# A minibinder against a xylose isomerase-like TIM barrel protein

The starting design is a 74-residue minibinder that lies along a xylose isomerase-like TIM barrel domain-containing protein from Acidihalobacter.

Target: MKTALAEARCSSEPWLGALSVEHVQICPQNPGNLTPKDADELISDNPDVKFRLHANVHVEDWTVDADASTYDRYPDYFDRLVEVSEAFRSPAYTWHAGHRKNASLEAIFKNTRQLEDRMGIPVGIEGMYPSRADYLISTWDEYEALFRSGVNYAIDLSHINILAHKTGERKDHLLVKLLSSDRCIEIHLSGNTGDADTHGQLASQPWWWETLSCANPQATLFTEGGQTRPVFF

Starting binder: RFRLYLFLAFNYEGMSPEDQLKALKAFLKAAKKGNATVETKADIDDDDDVVIETIFRDANGDELLKFRYSSDQV

The binder's first strand and the loop before it make backbone hydrogen bonds with two target segments, Ala18 to Cys27 and Leu221 to Thr223. Its helix rests against the target helix bearing Asp38 and Leu42. Its other strands cover the target loop around Thr198 and His199, and its C-terminal tail reaches target His54 and His96.

All structures and effects here are computational, with each outcome decided by a prediction of the complex rather than by an assay. Each mutant is compared with the parent, the best design up to that point, and every substitution is in the binder.

## The C-terminal tail

Asp48Asn/Val74Glu sends computed binding sharply down. Binder position 48 only grazes target Arg132 in either form. Val74, the last residue, lies against target Cys27 and hydrogen bonds through its backbone to target His54 and His96. Glu74 gives up these contacts and ends up loosely near target Tyr129 to Arg132. A charged side chain probably suits valine's site poorly, although the two substitutions are not tested apart.

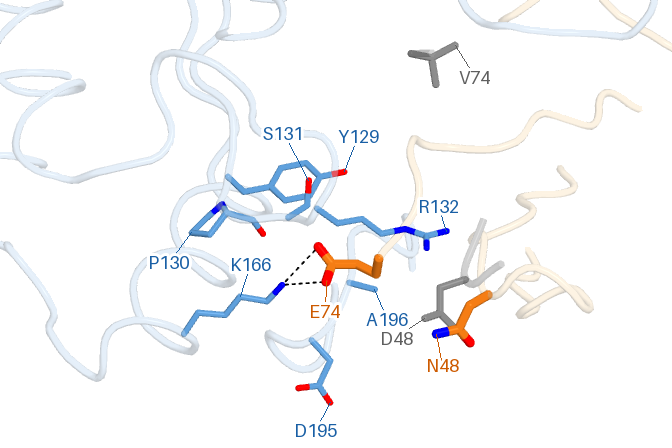
Asp48Asn/Val74Glu near target Tyr129 to Arg132, with the old binder laid onto the new pose, old side chains in gray, new ones in orange and target residues in blue. In every panel, a dashed line is a polar contact in that particular model; the discussion ignores those that don't recur across predictions.

## The first strand and its surroundings

With Leu6Pro/Phe7Met, computed binding goes up. Proline keeps leucine's contacts with target Leu19 and Val21 and the backbone hydrogen bond to target Gln25. Met7 still touches target Cys27 and Glu224, leaves Gln25, and adds a backbone hydrogen bond to target Thr223. Proline's ring may steady the strand while flexible methionine lets it settle, but neither can be credited alone. This mutant becomes the parent.

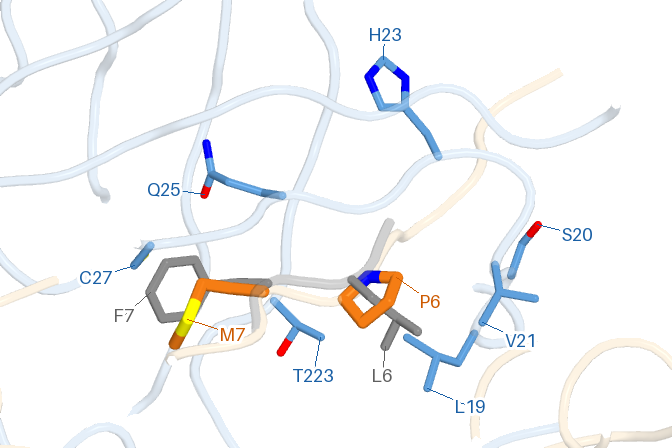
Leu6Pro/Phe7Met beside target Leu19, Val21, Gln25, Cys27 and Thr223.

Computed binding goes down for Ala9Ser/Ala36Val. Ser9 trades alanine's contact with target Gln29 for a hydrogen bond to the backbone of target Pro28, and neighboring binder Phe10 loses its backbone bond to target Cys27. Position 36 stays at the fringe of the interface. The new hydrogen bond may not make up for the disturbed strand pairing.

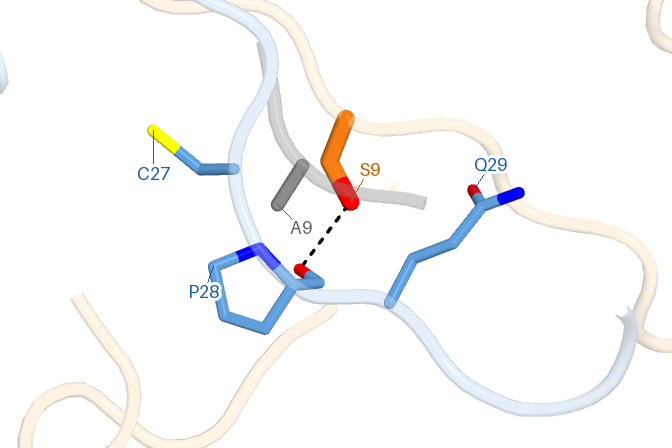
Ala9Ser with target Cys27, Pro28 and Gln29.

Tyr5Thr/Leu21Tyr brings a steep fall in computed binding. Thr5 keeps the backbone bonds to target Leu221 and Thr223 and gains a hydrogen bond to the backbone of target His23, but no longer reaches target Ser20 or Thr220. On the binder helix, Tyr21 gives up leucine's contact with target Leu42 and extends to target Asn33 and Leu34. The lost hydrophobic fit between the helices is a plausible cost, though either substitution could be responsible.

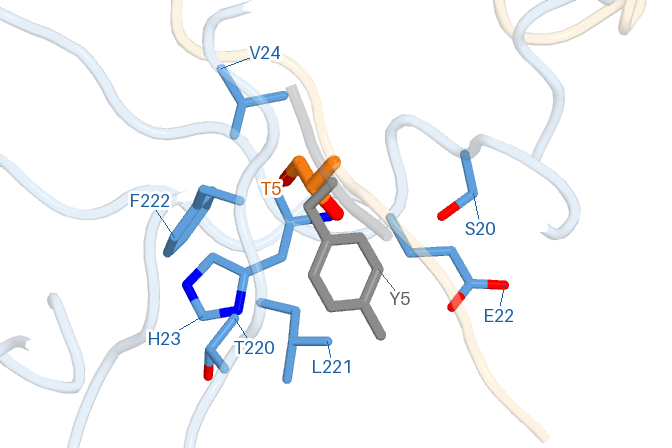
Tyr5Thr among target Ser20, His23, Thr220, Leu221 and Phe222.

For Leu8Gln/Pro17Phe, computed binding drops. Leu8 lies against target Val24 and pairs through its backbone with target Gln25 and Cys27, whereas Gln8 contacts only target Gln29. Phe17 finds new contacts with target Pro28, Asn30, Asn33 and Leu34, where proline scarcely reached. The added surface apparently cannot offset the loss of strand pairing.

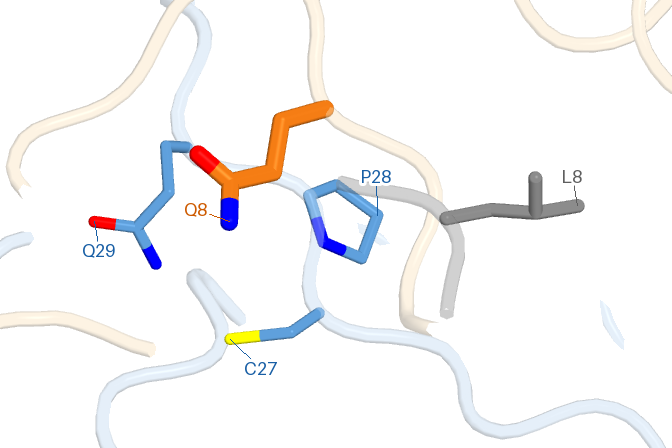
Leu8Gln near target Cys27, Pro28 and Gln29, with the old binder laid onto the new pose.

Leu4Phe/Leu8Tyr takes computed binding far below the parent's. Phe4 remains against target Leu16 and Leu221, exchanging target Thr223 for Leu189. Tyr8 preserves the backbone bonds but loses leucine's contact with target Val24. Aromatic rings may fit these sites less well than leucine does.

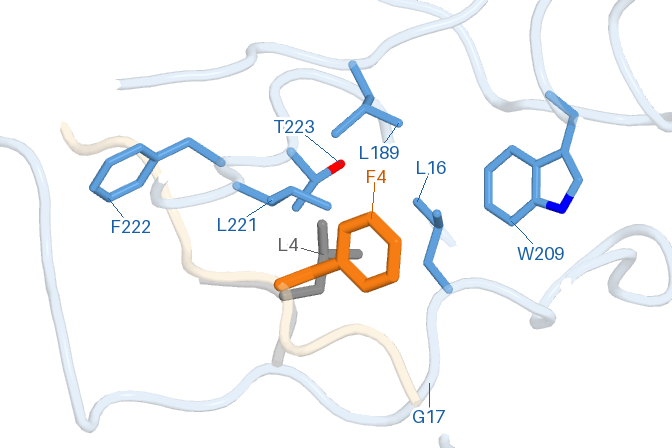
Leu4Phe among target Leu16, Leu189, Leu221 and Thr223.

Under Pro6Tyr/Ala9Ile, computed binding goes down markedly. Tyr6 keeps target Leu19 but swaps Val21 for Thr223, and Ile9 meets target Cys27 instead of Gln29. On the binder's second strand, Val38 loses its packing against target Gly226 and Gln227, suggesting that the added bulk unsettles neighboring parts of the interface.

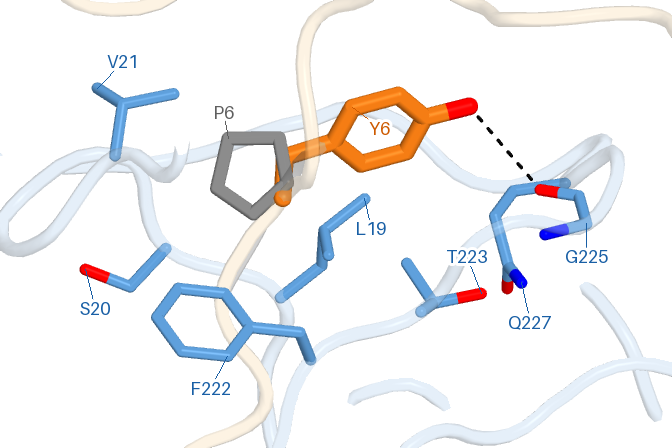
Pro6Tyr with target Leu19, Val21, Thr223 and Gln227.

Tyr5Asn/Leu24Ile raises computed binding. Asn5 loses tyrosine's contacts with target Ser20 and Thr220, but retains the strand pairing and hydrogen bonds to the backbones of target His23 and Leu221. Its short amide seems well suited to bridging the two target segments. Ile24 touches target Leu42 less than leucine did, so position 5 is the likelier source of the gain. Since Thr5 shed the same tyrosine contacts, their loss alone probably does not explain that earlier fall. This mutant is the new parent.

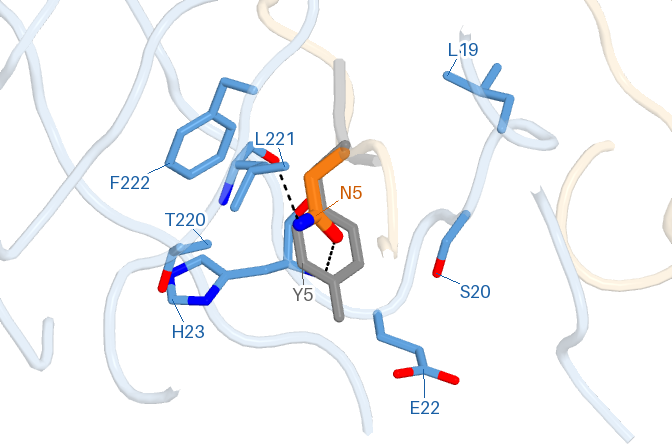
Tyr5Asn with target His23, Leu221 and Phe222.

## The N-terminal loop and the ends of the strand

Computed binding falls with Phe2Ile/Phe67Tyr. Phe2 sits against a hydrophobic patch of target Trp209, Leu212 and Leu221, while Ile2 merely brushes target Leu16. Binder position 67 makes no lasting contact either way, so the missing phenyl ring is the more likely cause.

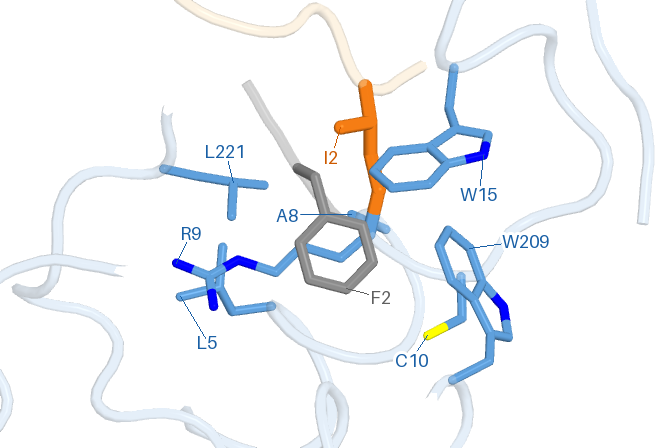
Phe2Ile near target Trp15, Trp209 and Leu221.

Ala9Val/Asn35Asp lowers computed binding. Val9 keeps target Gln29 and adds target Val57, and binder position 35 stays off the interface. The salt bridge from binder Asp49 to target Arg132 disappears, but the contacts at the substituted sites do not explain the decline.

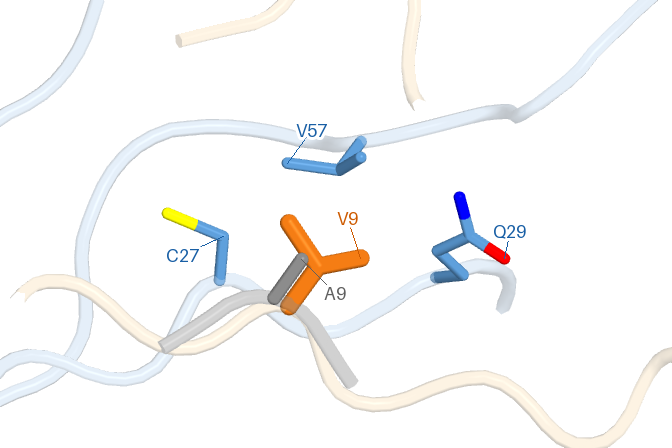
Ala9Val with target Cys27, Gln29 and Val57.

In the Leu4Ala/Ala31Leu mutant, computed binding goes down. Ala4 keeps its backbone bond to target Ser20 but no longer reaches target Leu16 or Gly17. Leu31 adds target Leu19 to its contact with target Val21, while binder Pro6 and Phe27 both lose Val21, and binder Arg3 loses its salt bridge to target Glu22. One site may be underfilled and the other crowded.

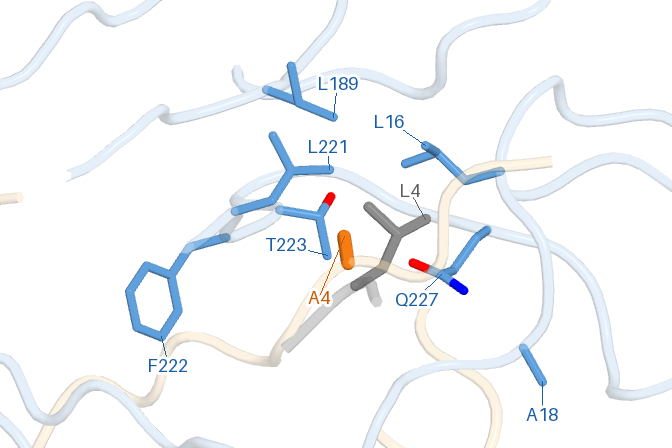
Leu4Ala among target Leu16, Leu189, Leu221 and Thr223.

## The strands, the helix and the tail

Leu8Gly/Val74Tyr causes a large drop in computed binding, and the binder shifts on the target. Gly8 has no side chain to offer target Val24 and Ile26, and its backbone pairing is lost. Tyr74 leaves valine's site among target Cys27, His199 and Glu224, loses the bond to target His96, and only skims the region near target Arg132. Glycine's flexibility and tyrosine's bulk may each release an anchor.

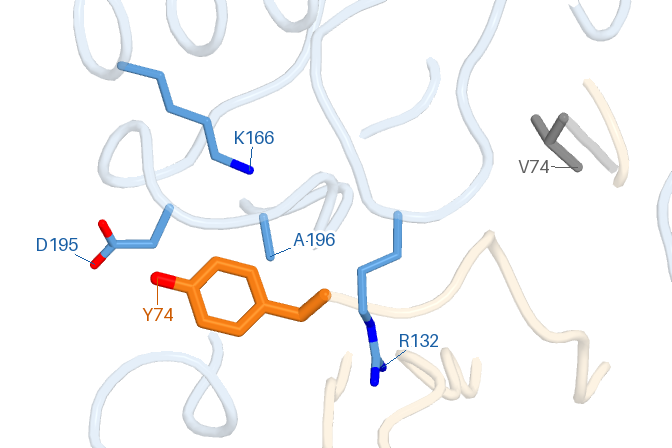
Val74Tyr near target Arg132, Asp195 and Ala196, with the old binder laid onto the new pose.

Computed binding also goes down steeply for Ala31Pro/Tyr69Gly, again with a shifted pose. Pro31 loses alanine's contact with target Val21, as do binder Pro6 and Leu28, perhaps because proline distorts the helix. Gly69 removes both the ring that lay against target His199 and the hydrogen bond to it.

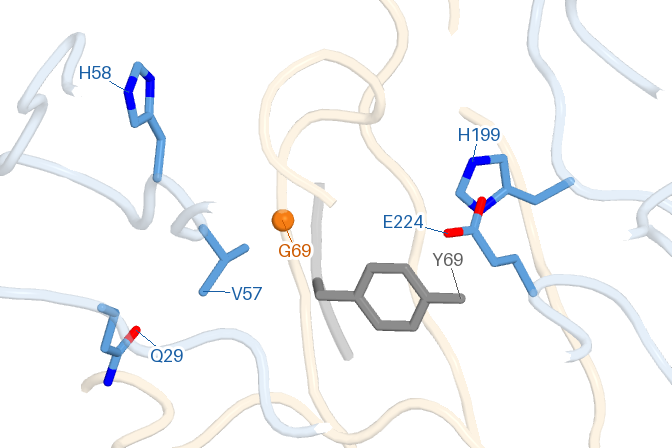
Tyr69Gly with target His58, His199 and Glu224.

Asp47Glu/Phe56Lys cuts computed binding severely. Glu47 keeps the negative charge but loses the hydrogen bond from its backbone to target Arg132. Lys56 abandons phenylalanine's contact with target Leu19. A charged side chain is a poor partner for leucine and may also loosen the binder's own packing, which would fit the lost contacts of binder Phe27 with target Val21 and binder Leu28 with target Asn46.

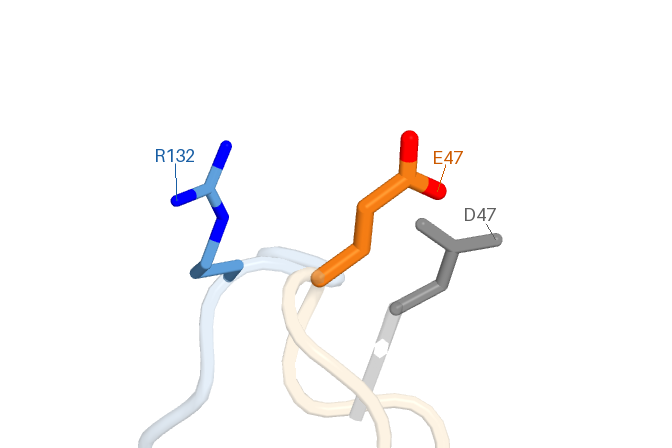
Asp47Glu beside target Arg132.

With Ala42Tyr/Val74Thr, computed binding declines. Tyr42 touches target Thr198 just as alanine does, whereas Thr74 holds no stable contact. Threonine is close to valine in shape but replaces a methyl with a hydroxyl. Taken with the glutamate and tyrosine results, this suggests a site that prefers a side chain both compact and nonpolar.

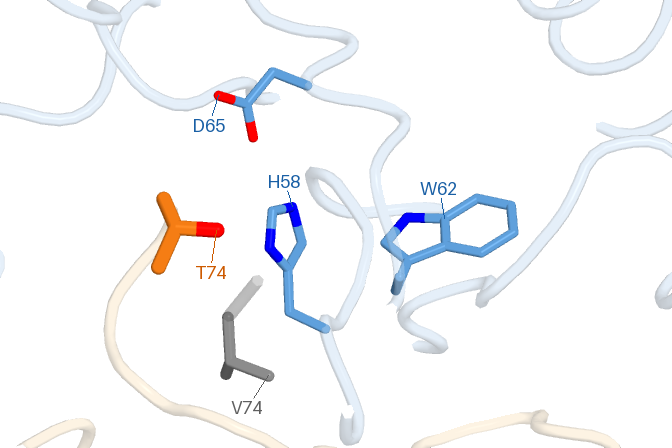
Val74Thr near target His58, Trp62 and Asp65, with the old binder laid onto the new pose.

Leu4Val/Leu8Tyr drives computed binding well down. The shorter Val4 keeps target Leu16 and gains Thr223, but loses Gly17 and Leu221. Tyr8 now only grazes target Val24 to Cys27, and the backbone bonds of binder positions 8 and 10 to Cys27 are gone. Both mutants carrying Tyr8 fall far, which points to that substitution, though each also alters position 4.

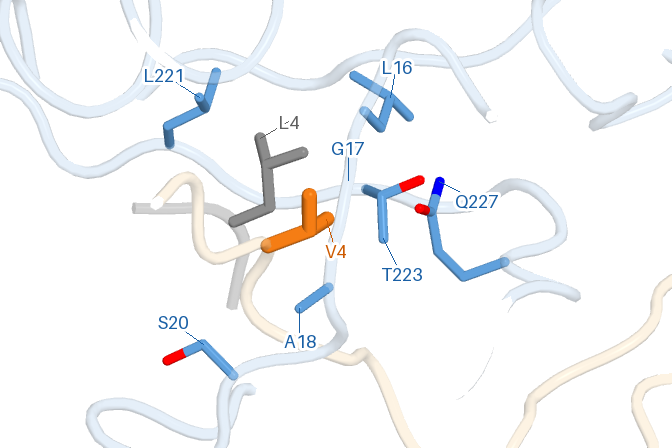
Leu4Val among target Leu16, Gly17, Leu221 and Thr223.

## The complete interface

The best design carries Tyr5Asn/Leu6Pro/Phe7Met/Leu24Ile. Its computed binding is far above that of the start, and its interface is predicted with confidence.

Final binder: RFRLNPMLAFNYEGMSPEDQLKAIKAFLKAAKKGNATVETKADIDDDDDVVIETIFRDANGDELLKFRYSSDQV

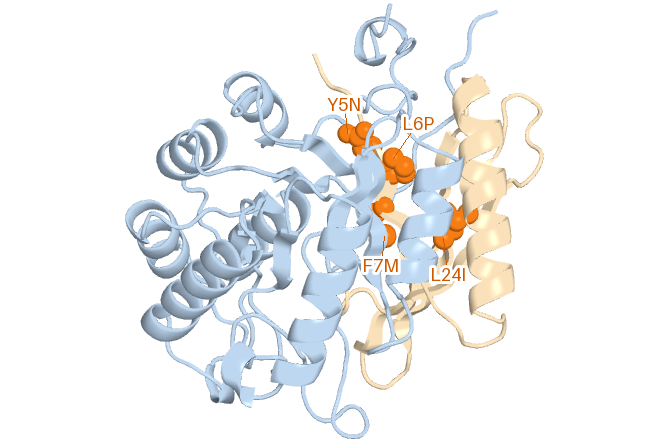
The final complex, with the target in pale blue, the binder in pale orange and the side chains that differ from the start as orange spheres.

## What this target wants from a binder

The predictions favor a first strand that pairs with the target backbone at Leu221 and Thr223 and from Gln25 to Gln29. Along it, they favor asparagine at binder position 5 to bridge target His23 and Leu221, proline and methionine together at 6 and 7, leucine at 8 against target Val24 and Ile26, and alanine at 9. Ahead of the strand, Phe2 and Leu4 supply hydrophobic cover around target Leu221.

Elsewhere in the binder, the favored residues are Leu21 against target Leu42, a small Ala31 beside target Val21, an aromatic Phe56 at target Leu19, and Tyr69 on target His199. Asp47 stays by target Arg132, and a compact, nonpolar Val74 holds the tail near target Cys27.

Because the substitutions come in pairs, each preference is an inference. The predictions argue against replacing the leucines at 4 and 8 with larger, smaller or polar residues, adding bulk at 9 or 31, and putting a polar or aromatic side chain at 74. New contacts tend not to raise computed binding when they come at the cost of strand pairing or an existing hydrophobic fit.